# A nanobody against a bacterial thioesterase domain

The target was a thioesterase domain-containing protein from the Terrabacteria group, and the sequence used may represent just one domain of it. The binding site lay mainly across beta strands, with neighbouring loops and a helix at its margins.

Target sequence: MYLKRFKDKEIICDYTIFLSKKYSEEYSKSCGYSKRSIDCIHSTELVTLSLKEYLCLEPIPNGSIHVSQEIEIFMPILYETRLLCKVYLDSSKNIRDKRMVMIKTNYFDSNDKLVASSKGTLLVPAS

The binder was a 113-residue nanobody (VHH), which started as: EVQLVESGGGVVQPGGSLRLSCVASRITYGILTMAWYRQTPGNQRDWLATIYSRGETEYADSVKGRFTVSRDNAKNTVYLQMNSLRPEDTALYYCRDKVRDYWGQGTLVTVSS

Modelled complex:
Amino acid sequence: MYLKRFKDKEIICDYTIFLSKKYSEEYSKSCGYSKRSIDCIHSTELVTLSLKEYLCLEPIPNGSIHVSQEIEIFMPILYETRLLCKVYLDSSKNIRDKRMVMIKTNYFDSNDKLVASSKGTLLVPAS
Amino acid sequence: EVQLVESGGGVVQPGGSLRLSCVASRITYGILTMAWYRQTPGNQRDWLATIYSRGETEYADSVKGRFTVSRDNAKNTVYLQMNSLRPEDTALYYCRDKVRDYWGQGTLVTVSS
């Protein structure tokens, strides 16, 4: 019954992520990326940090399929900053014995400005 | 839907202390990230402190060291402990649910001799 307790467009949870330059250097090395601009985070790093925190709160069921992951960056996101992540159930739909779930995360800087948005689509057991 | 009710305001002498409370009701799954603001007449609301869902805290420089924000998730309540109060702390104090974007009606704090 993954996220069944939530209605569409309802807030699931929130958390913060901290965008350390040290982590970014380690992440880039692990992923094979060359060094980037010192001041700005790569979009895949942002999603990776956010998903780590999300999965601690709402683990994905066994047998689930991650269908897609999208991200939109609205402005440069600097290292050594804290972002507030607001996660909500964008939509859900029953499909036979499965359930398609779209989870949207909005990223806010310390000035309450929306700096990025991401959306993950999962196909989970309907059980 | 969400209802936030602040309490604990009153009149106190300079150097005194007050503890404000903000009780959330009509919420599902508890309180999330919460913050305190204050407002004086003719001015915009000033951010004072944030307490994140996992307990981390942040403070405006003007109150750091004097104010402490805390939470009691079982009671759906956040607190603002205000010490070493000064006349310039006189204001209407609001709590805010930063995730659902709800505001309370405020509680008045007056610091005067």

Residues are numbered sequentially along each chain, not by an antibody numbering scheme. All structures and binding changes here were computed from modelled interfaces, and none was measured. Each mutant was made from the best design so far, called the parent sequence, and compared with it.

## The CDR loops and their polar surroundings

The first change was p.Thr33Glu, and its predicted effect was a far looser hold on the target. In the parent sequence, the binder's Thr33, in CDR1, formed a hydrogen bond with Asp14 on a target strand. The mutant could not be placed reliably on the target, so its contacts were unknown. Glutamate probably set one negative charge against another, where threonine had offered the aspartate a small hydrogen-bond donor. The mutation was dropped.

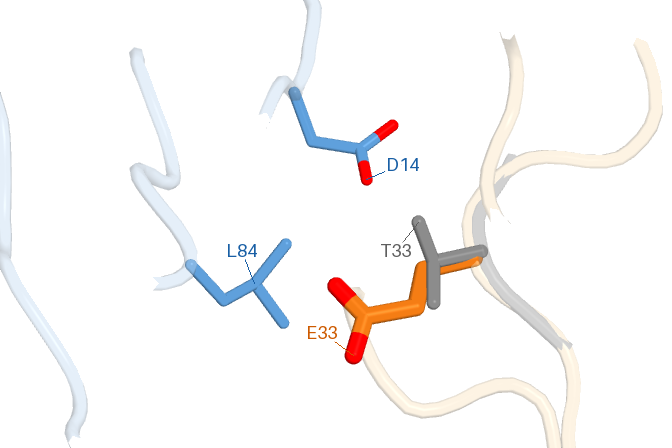
The p.Thr33Glu mutant overlaid on the parent pose near target Asp14 and Leu84, with the old side chain gray, the new one orange and target residues blue. Dashes in these pictures mark polar contacts in a single prediction; the discussion ignores those that don't recur across predictions.

In CDR2, p.Tyr52Gln lowered predicted affinity sharply. The binder's Tyr52 had rested against the target's Thr16 and Leu84, whereas glutamine yielded no dependable binding geometry. A flexible polar side chain was presumably a poor substitute for a broad ring lying on those strand residues, and tyrosine stayed.

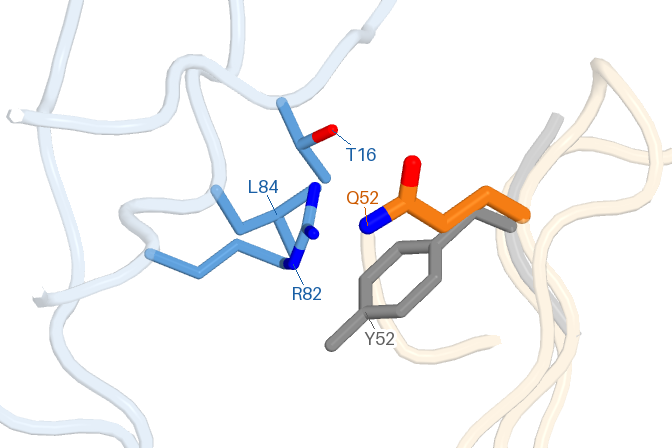
The p.Tyr52Gln mutant overlaid on the parent pose, with target Thr16, Arg82 and Leu84.

The p.Ser53Arg mutant's modelled grip was much looser than before. The binder's Ser53, also in CDR2, had been another hydrogen-bond partner of the target's Asp14, and with arginine the arrangement of the complex became uncertain. Arginine can pair with aspartate, but only if there is room for it, and this position may have been too cramped. Serine was retained.

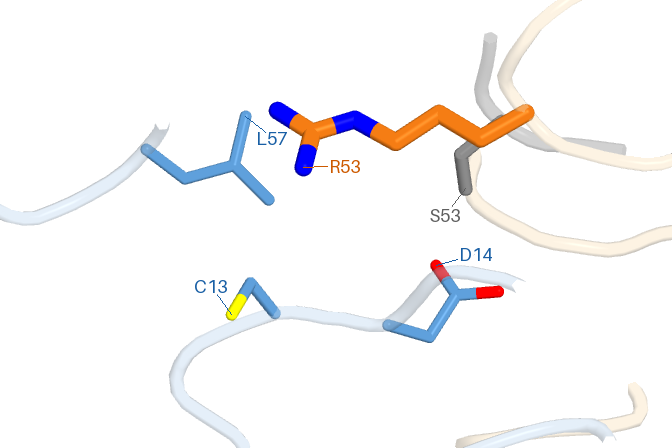
The p.Ser53Arg mutation beside target Cys13, Asp14 and Leu57.

Once p.Arg96Glu was in the sequence, computed affinity was far lower. The binder's Arg96, in CDR3, had formed a salt bridge with Asp112 in a target loop. No trustworthy complex emerged for the mutant, which was discarded. Reversing the charge probably turned attraction into repulsion.

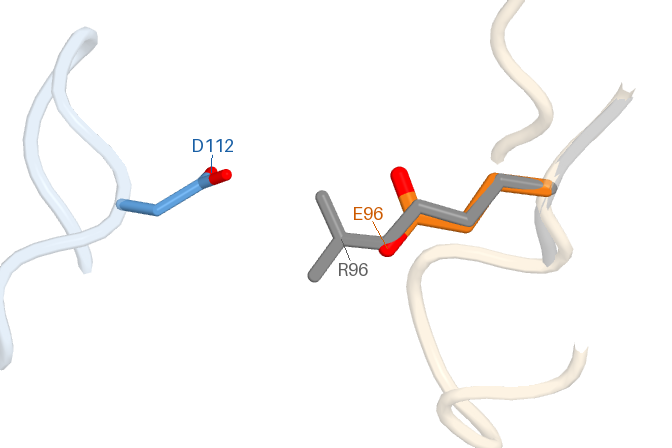
The p.Arg96Glu mutant overlaid on the parent pose, with target Asp112.

Introducing p.Glu56Lys greatly weakened predicted binding. The binder's Glu56, in CDR2, had only grazed the target's Thr16, yet lysine left the nanobody without a well-defined position. That faint contact did not explain so large a loss. One possibility was repulsion from the target's nearby Arg82, a more natural partner for glutamate. The parent sequence stood.

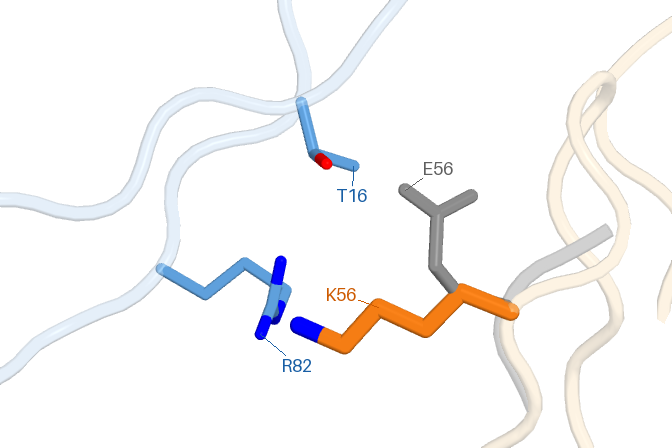
The p.Glu56Lys mutant overlaid on the parent pose, with target Thr16 and Arg82.

## Packing against the strands

The p.Tyr52Leu mutant was predicted to bind much less tightly than the parent sequence. Leucine kept the position hydrophobic, but no convincing arrangement replaced the tyrosine's contact with target Thr16 and Leu84. Taken with the glutamine result, this suggested that the ring's flat shape or reach mattered beyond simple hydrophobicity. Leucine was not adopted.

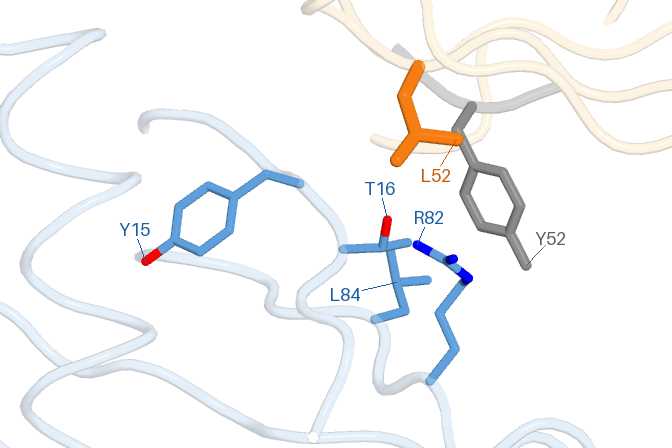
The p.Tyr52Leu mutation among target Tyr15, Thr16, Arg82 and Leu84.

Next came p.Val99Ile, and the modelled hold on the target was far looser. The binder's Val99, in CDR3, had nestled against the target's Ile11, Asp14 and Lys86. Isoleucine adds just one methylene group, yet the mutant had no reliable placement and was set aside. The likely reading was that this spot could not accept extra bulk.

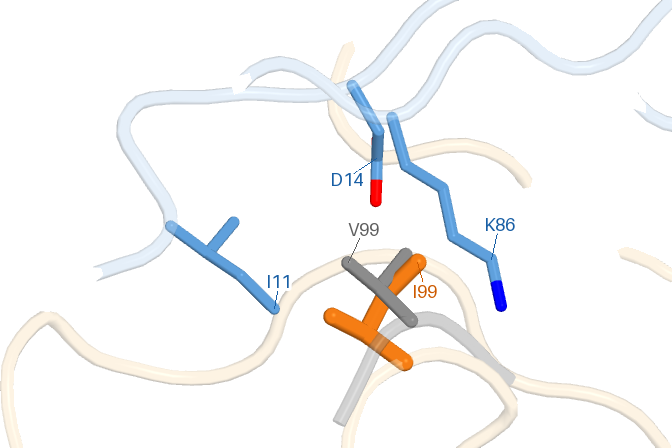
The p.Val99Ile mutation beside target Ile11, Asp14 and Lys86.

At the same position, p.Val99Lys cut predicted affinity steeply. Valine's contacts with target Ile11, Asp14 and Lys86 again gave way to an uncertain complex. Lysine might in principle have paired with Asp14, but it probably brought too long a side chain, as well as a positive charge close to Lys86. It was not carried forward.

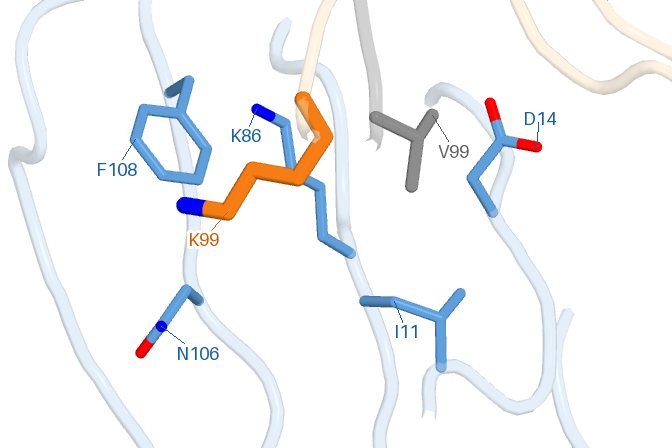
The p.Val99Lys mutant overlaid on the parent pose, with target Ile11, Asp14, Lys86, Asn106 and Phe108.

The p.Tyr52Glu mutant's computed grip was far weaker than the parent's. Glutamate removed the ring that had covered target Thr16 and Leu84, and no credible binding mode resulted, even with the target's Arg82 nearby. All three replacements tried here lacked an aromatic ring, which strengthened the inference that this surface favored one. The starting design remained the parent sequence.

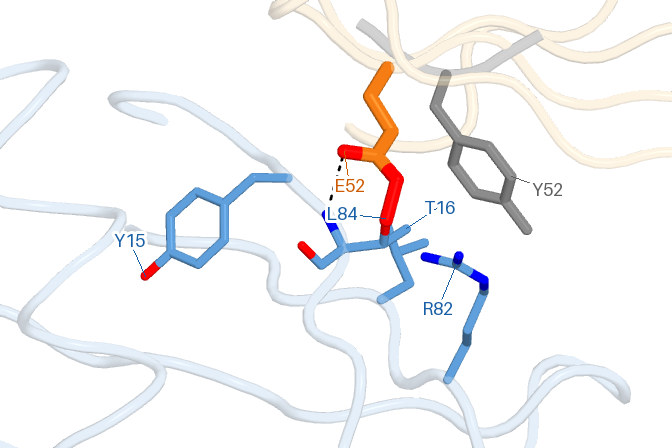
The p.Tyr52Glu mutation among target Tyr15, Thr16, Arg82 and Leu84.

## The target's N-terminal loop and helical margin

With p.Tyr29Gln in the sequence, predicted affinity was higher. The binder's Tyr29, in CDR1, had leaned on the target's Arg5 and Phe6 and hydrogen-bonded to the backbone of Arg5. Glutamine kept the contact with Phe6 and instead formed a hydrogen bond to the backbone of target Ile11. Its slimmer, flexible side chain may have suited this loop better, since an amide can find exposed backbone groups that a rigid ring cannot reach. This mutant became the parent sequence.

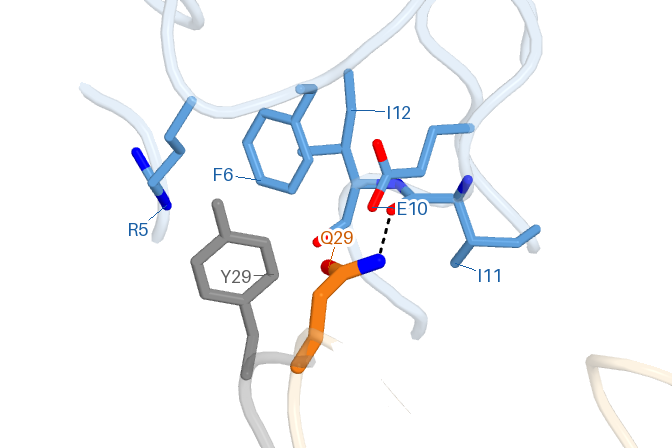
The p.Tyr29Gln mutation near target Arg5, Phe6, Glu10, Ile11 and Ile12.

Introducing p.Arg54Lys left predicted binding about the same. The binder's Arg54, in CDR2, had formed a salt bridge with Glu53 on a target helix, and lysine preserved it. Elsewhere, the binder's Thr33 lost a contact with target Leu84, with no evident net cost. Either positive side chain seemed able to serve here, but without a gain the parent sequence kept arginine.

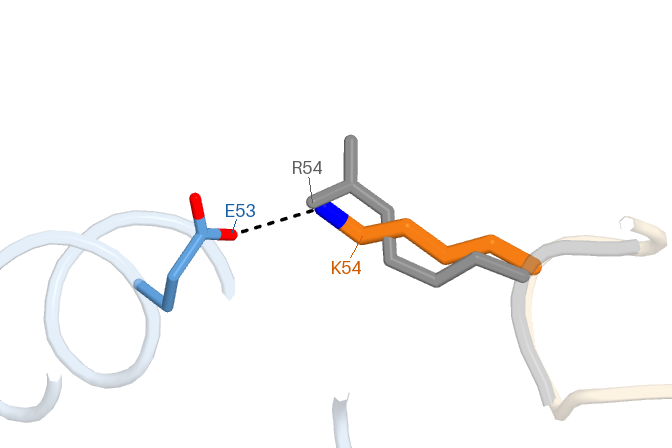
The p.Arg54Lys mutation opposite target Glu53.

## Around target Asp14 and Glu53

The p.Leu32Gln mutant bound far less tightly than the parent sequence in the prediction. The binder's Leu32, in CDR1, had made only glancing contact with target Ile11 and Asp14, and glutamine left the complex poorly defined. Those light contacts did not account for the result. Leucine may have supported the shape of its loop or occupied an environment unfriendly to a polar amide, and it was kept.

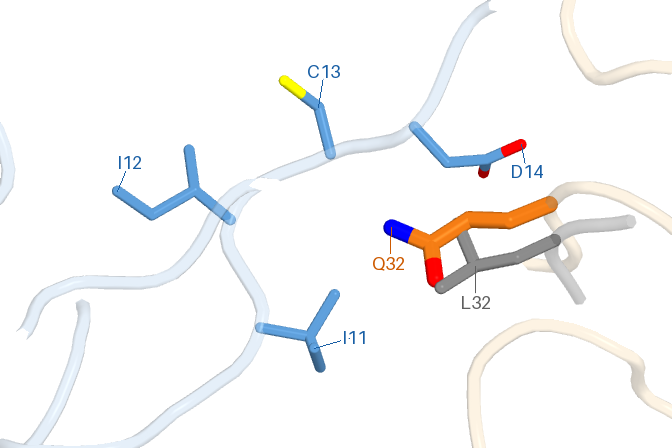
The p.Leu32Gln mutation alongside target Ile11, Ile12, Cys13 and Asp14.

For p.Val99Asp, the predicted effect was a much looser hold. Valine's fit against target Ile11, Asp14 and Lys86 was replaced by no dependable arrangement, and the mutation was abandoned. Aspartate is close to valine in size, so charge was the likelier problem. Any attraction to Lys86 may have been outweighed by repulsion from Asp14 and the cost of burying a carboxylate beside Ile11.

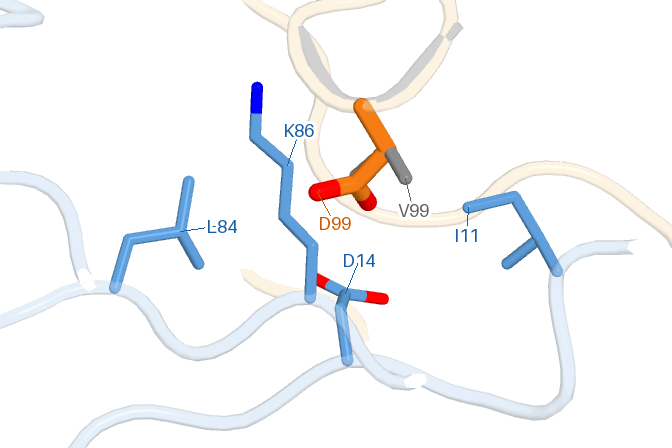
The p.Val99Asp mutant overlaid on the parent pose, with target Ile11, Asp14, Leu84 and Lys86.

In CDR2, p.Arg54Tyr reduced computed affinity drastically. Tyrosine could not reproduce arginine's salt bridge with target Glu53, and the nanobody's position became uncertain. Because lysine had been tolerated, the pattern pointed to a need for positive charge on a long, flexible side chain. Arginine remained.

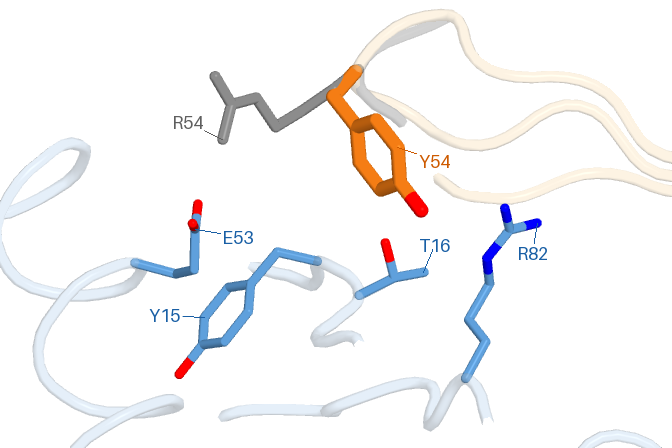
The p.Arg54Tyr mutation near target Tyr15, Thr16, Glu53 and Arg82.

The p.Val99Ala mutant's modelled grip was tighter than before. Where valine had pressed against target Ile11, Asp14 and Lys86, alanine only brushed those residues and Tyr88. New contacts appeared elsewhere: the binder's Leu32 settled against target Ile11 and Cys13, and its Arg100 against Ile11. Trimming the side chain probably let the surrounding loops sit closer to the target. A preference for a small, uncharged residue also fitted the losses with isoleucine, lysine and aspartate. Alanine joined Gln29 in the new parent sequence.

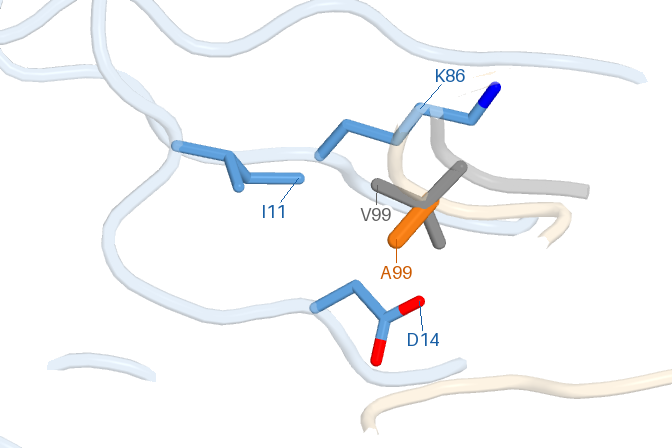
The p.Val99Ala mutation beside target Ile11, Asp14 and Lys86.

Once p.Ser53His was added, predicted affinity was lower. Serine had hydrogen-bonded to the target's Asp14, whereas histidine bonded to that residue's backbone and lay against Asp14 and Leu57. The binder's Gln29 also gained a hydrogen bond to the backbone of target Ile12. The added contacts did not explain the decline. Together with the arginine result, it suggested that a small hydroxyl suited Asp14 better than a bulky substitute, and the mutation was not kept.

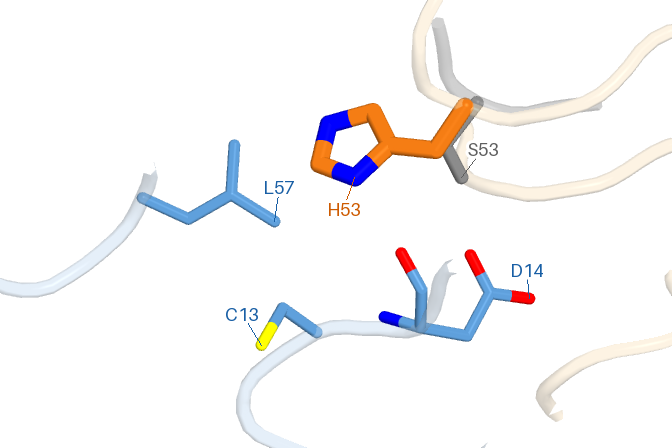
The p.Ser53His mutation beside target Cys13, Asp14 and Leu57.

## The interface as a whole

The best design overall was p.Tyr29Gln/p.Val99Ala. It was predicted to bind far better than the starting nanobody, although its modelled interface was only moderately certain.

Final sequence: EVQLVESGGGVVQPGGSLRLSCVASRITQGILTMAWYRQTPGNQRDWLATIYSRGETEYADSVKGRFTVSRDNAKNTVYLQMNSLRPEDTALYYCRDKARDYWGQGTLVTVSS

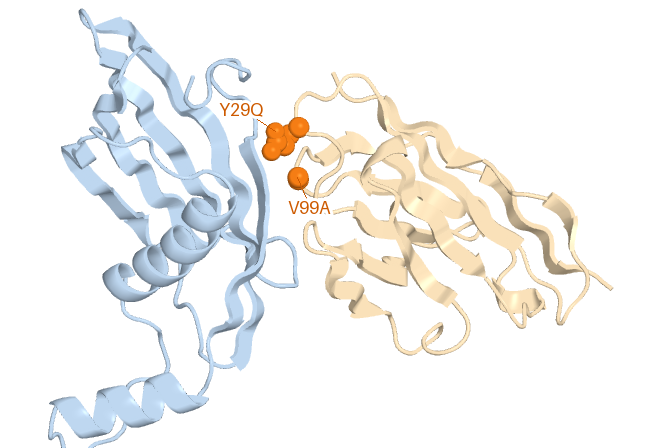
The whole final complex, with the target pale blue, the binder pale orange and the side chains changed by p.Tyr29Gln/p.Val99Ala shown as orange spheres.

In this model, the binder's Gln29 hydrogen-bonded to target Arg5 and still touched Phe6, so its polar partner had shifted since the mutation was introduced. The binder's Thr28 met the same two residues and hydrogen-bonded to target Glu10. The binder's Glu56 now formed a hydrogen bond with target Thr16 and a salt bridge with Arg82, consistent with the earlier cost of reversing its charge.

The predictions favored small hydroxyl side chains at binder positions 33 and 53, facing the target's Asp14. Around them, they favored complementary charges: arginine or lysine at 54 for target Glu53, glutamate at 56 for Arg82, and arginine at 96 for Asp112. The binder's Lys98, never varied, also paired with Asp112 and made a backbone hydrogen bond to target Lys86.

For packing, the models preferred tyrosine at binder position 52 over target Thr16 and Leu84, leucine at 32 against Ile11 and Cys13, and glutamine at 29 by the N-terminal loop. Position 99 did best with alanine, which apparently left room for other binder residues to meet the target. The changes to avoid, by these predictions, were removing the ring at 52 or the positive charge at 54, reversing the charges at 56 or 96, placing an acid at 33 or a polar amide at 32, and adding bulk or charge at 53 or 99.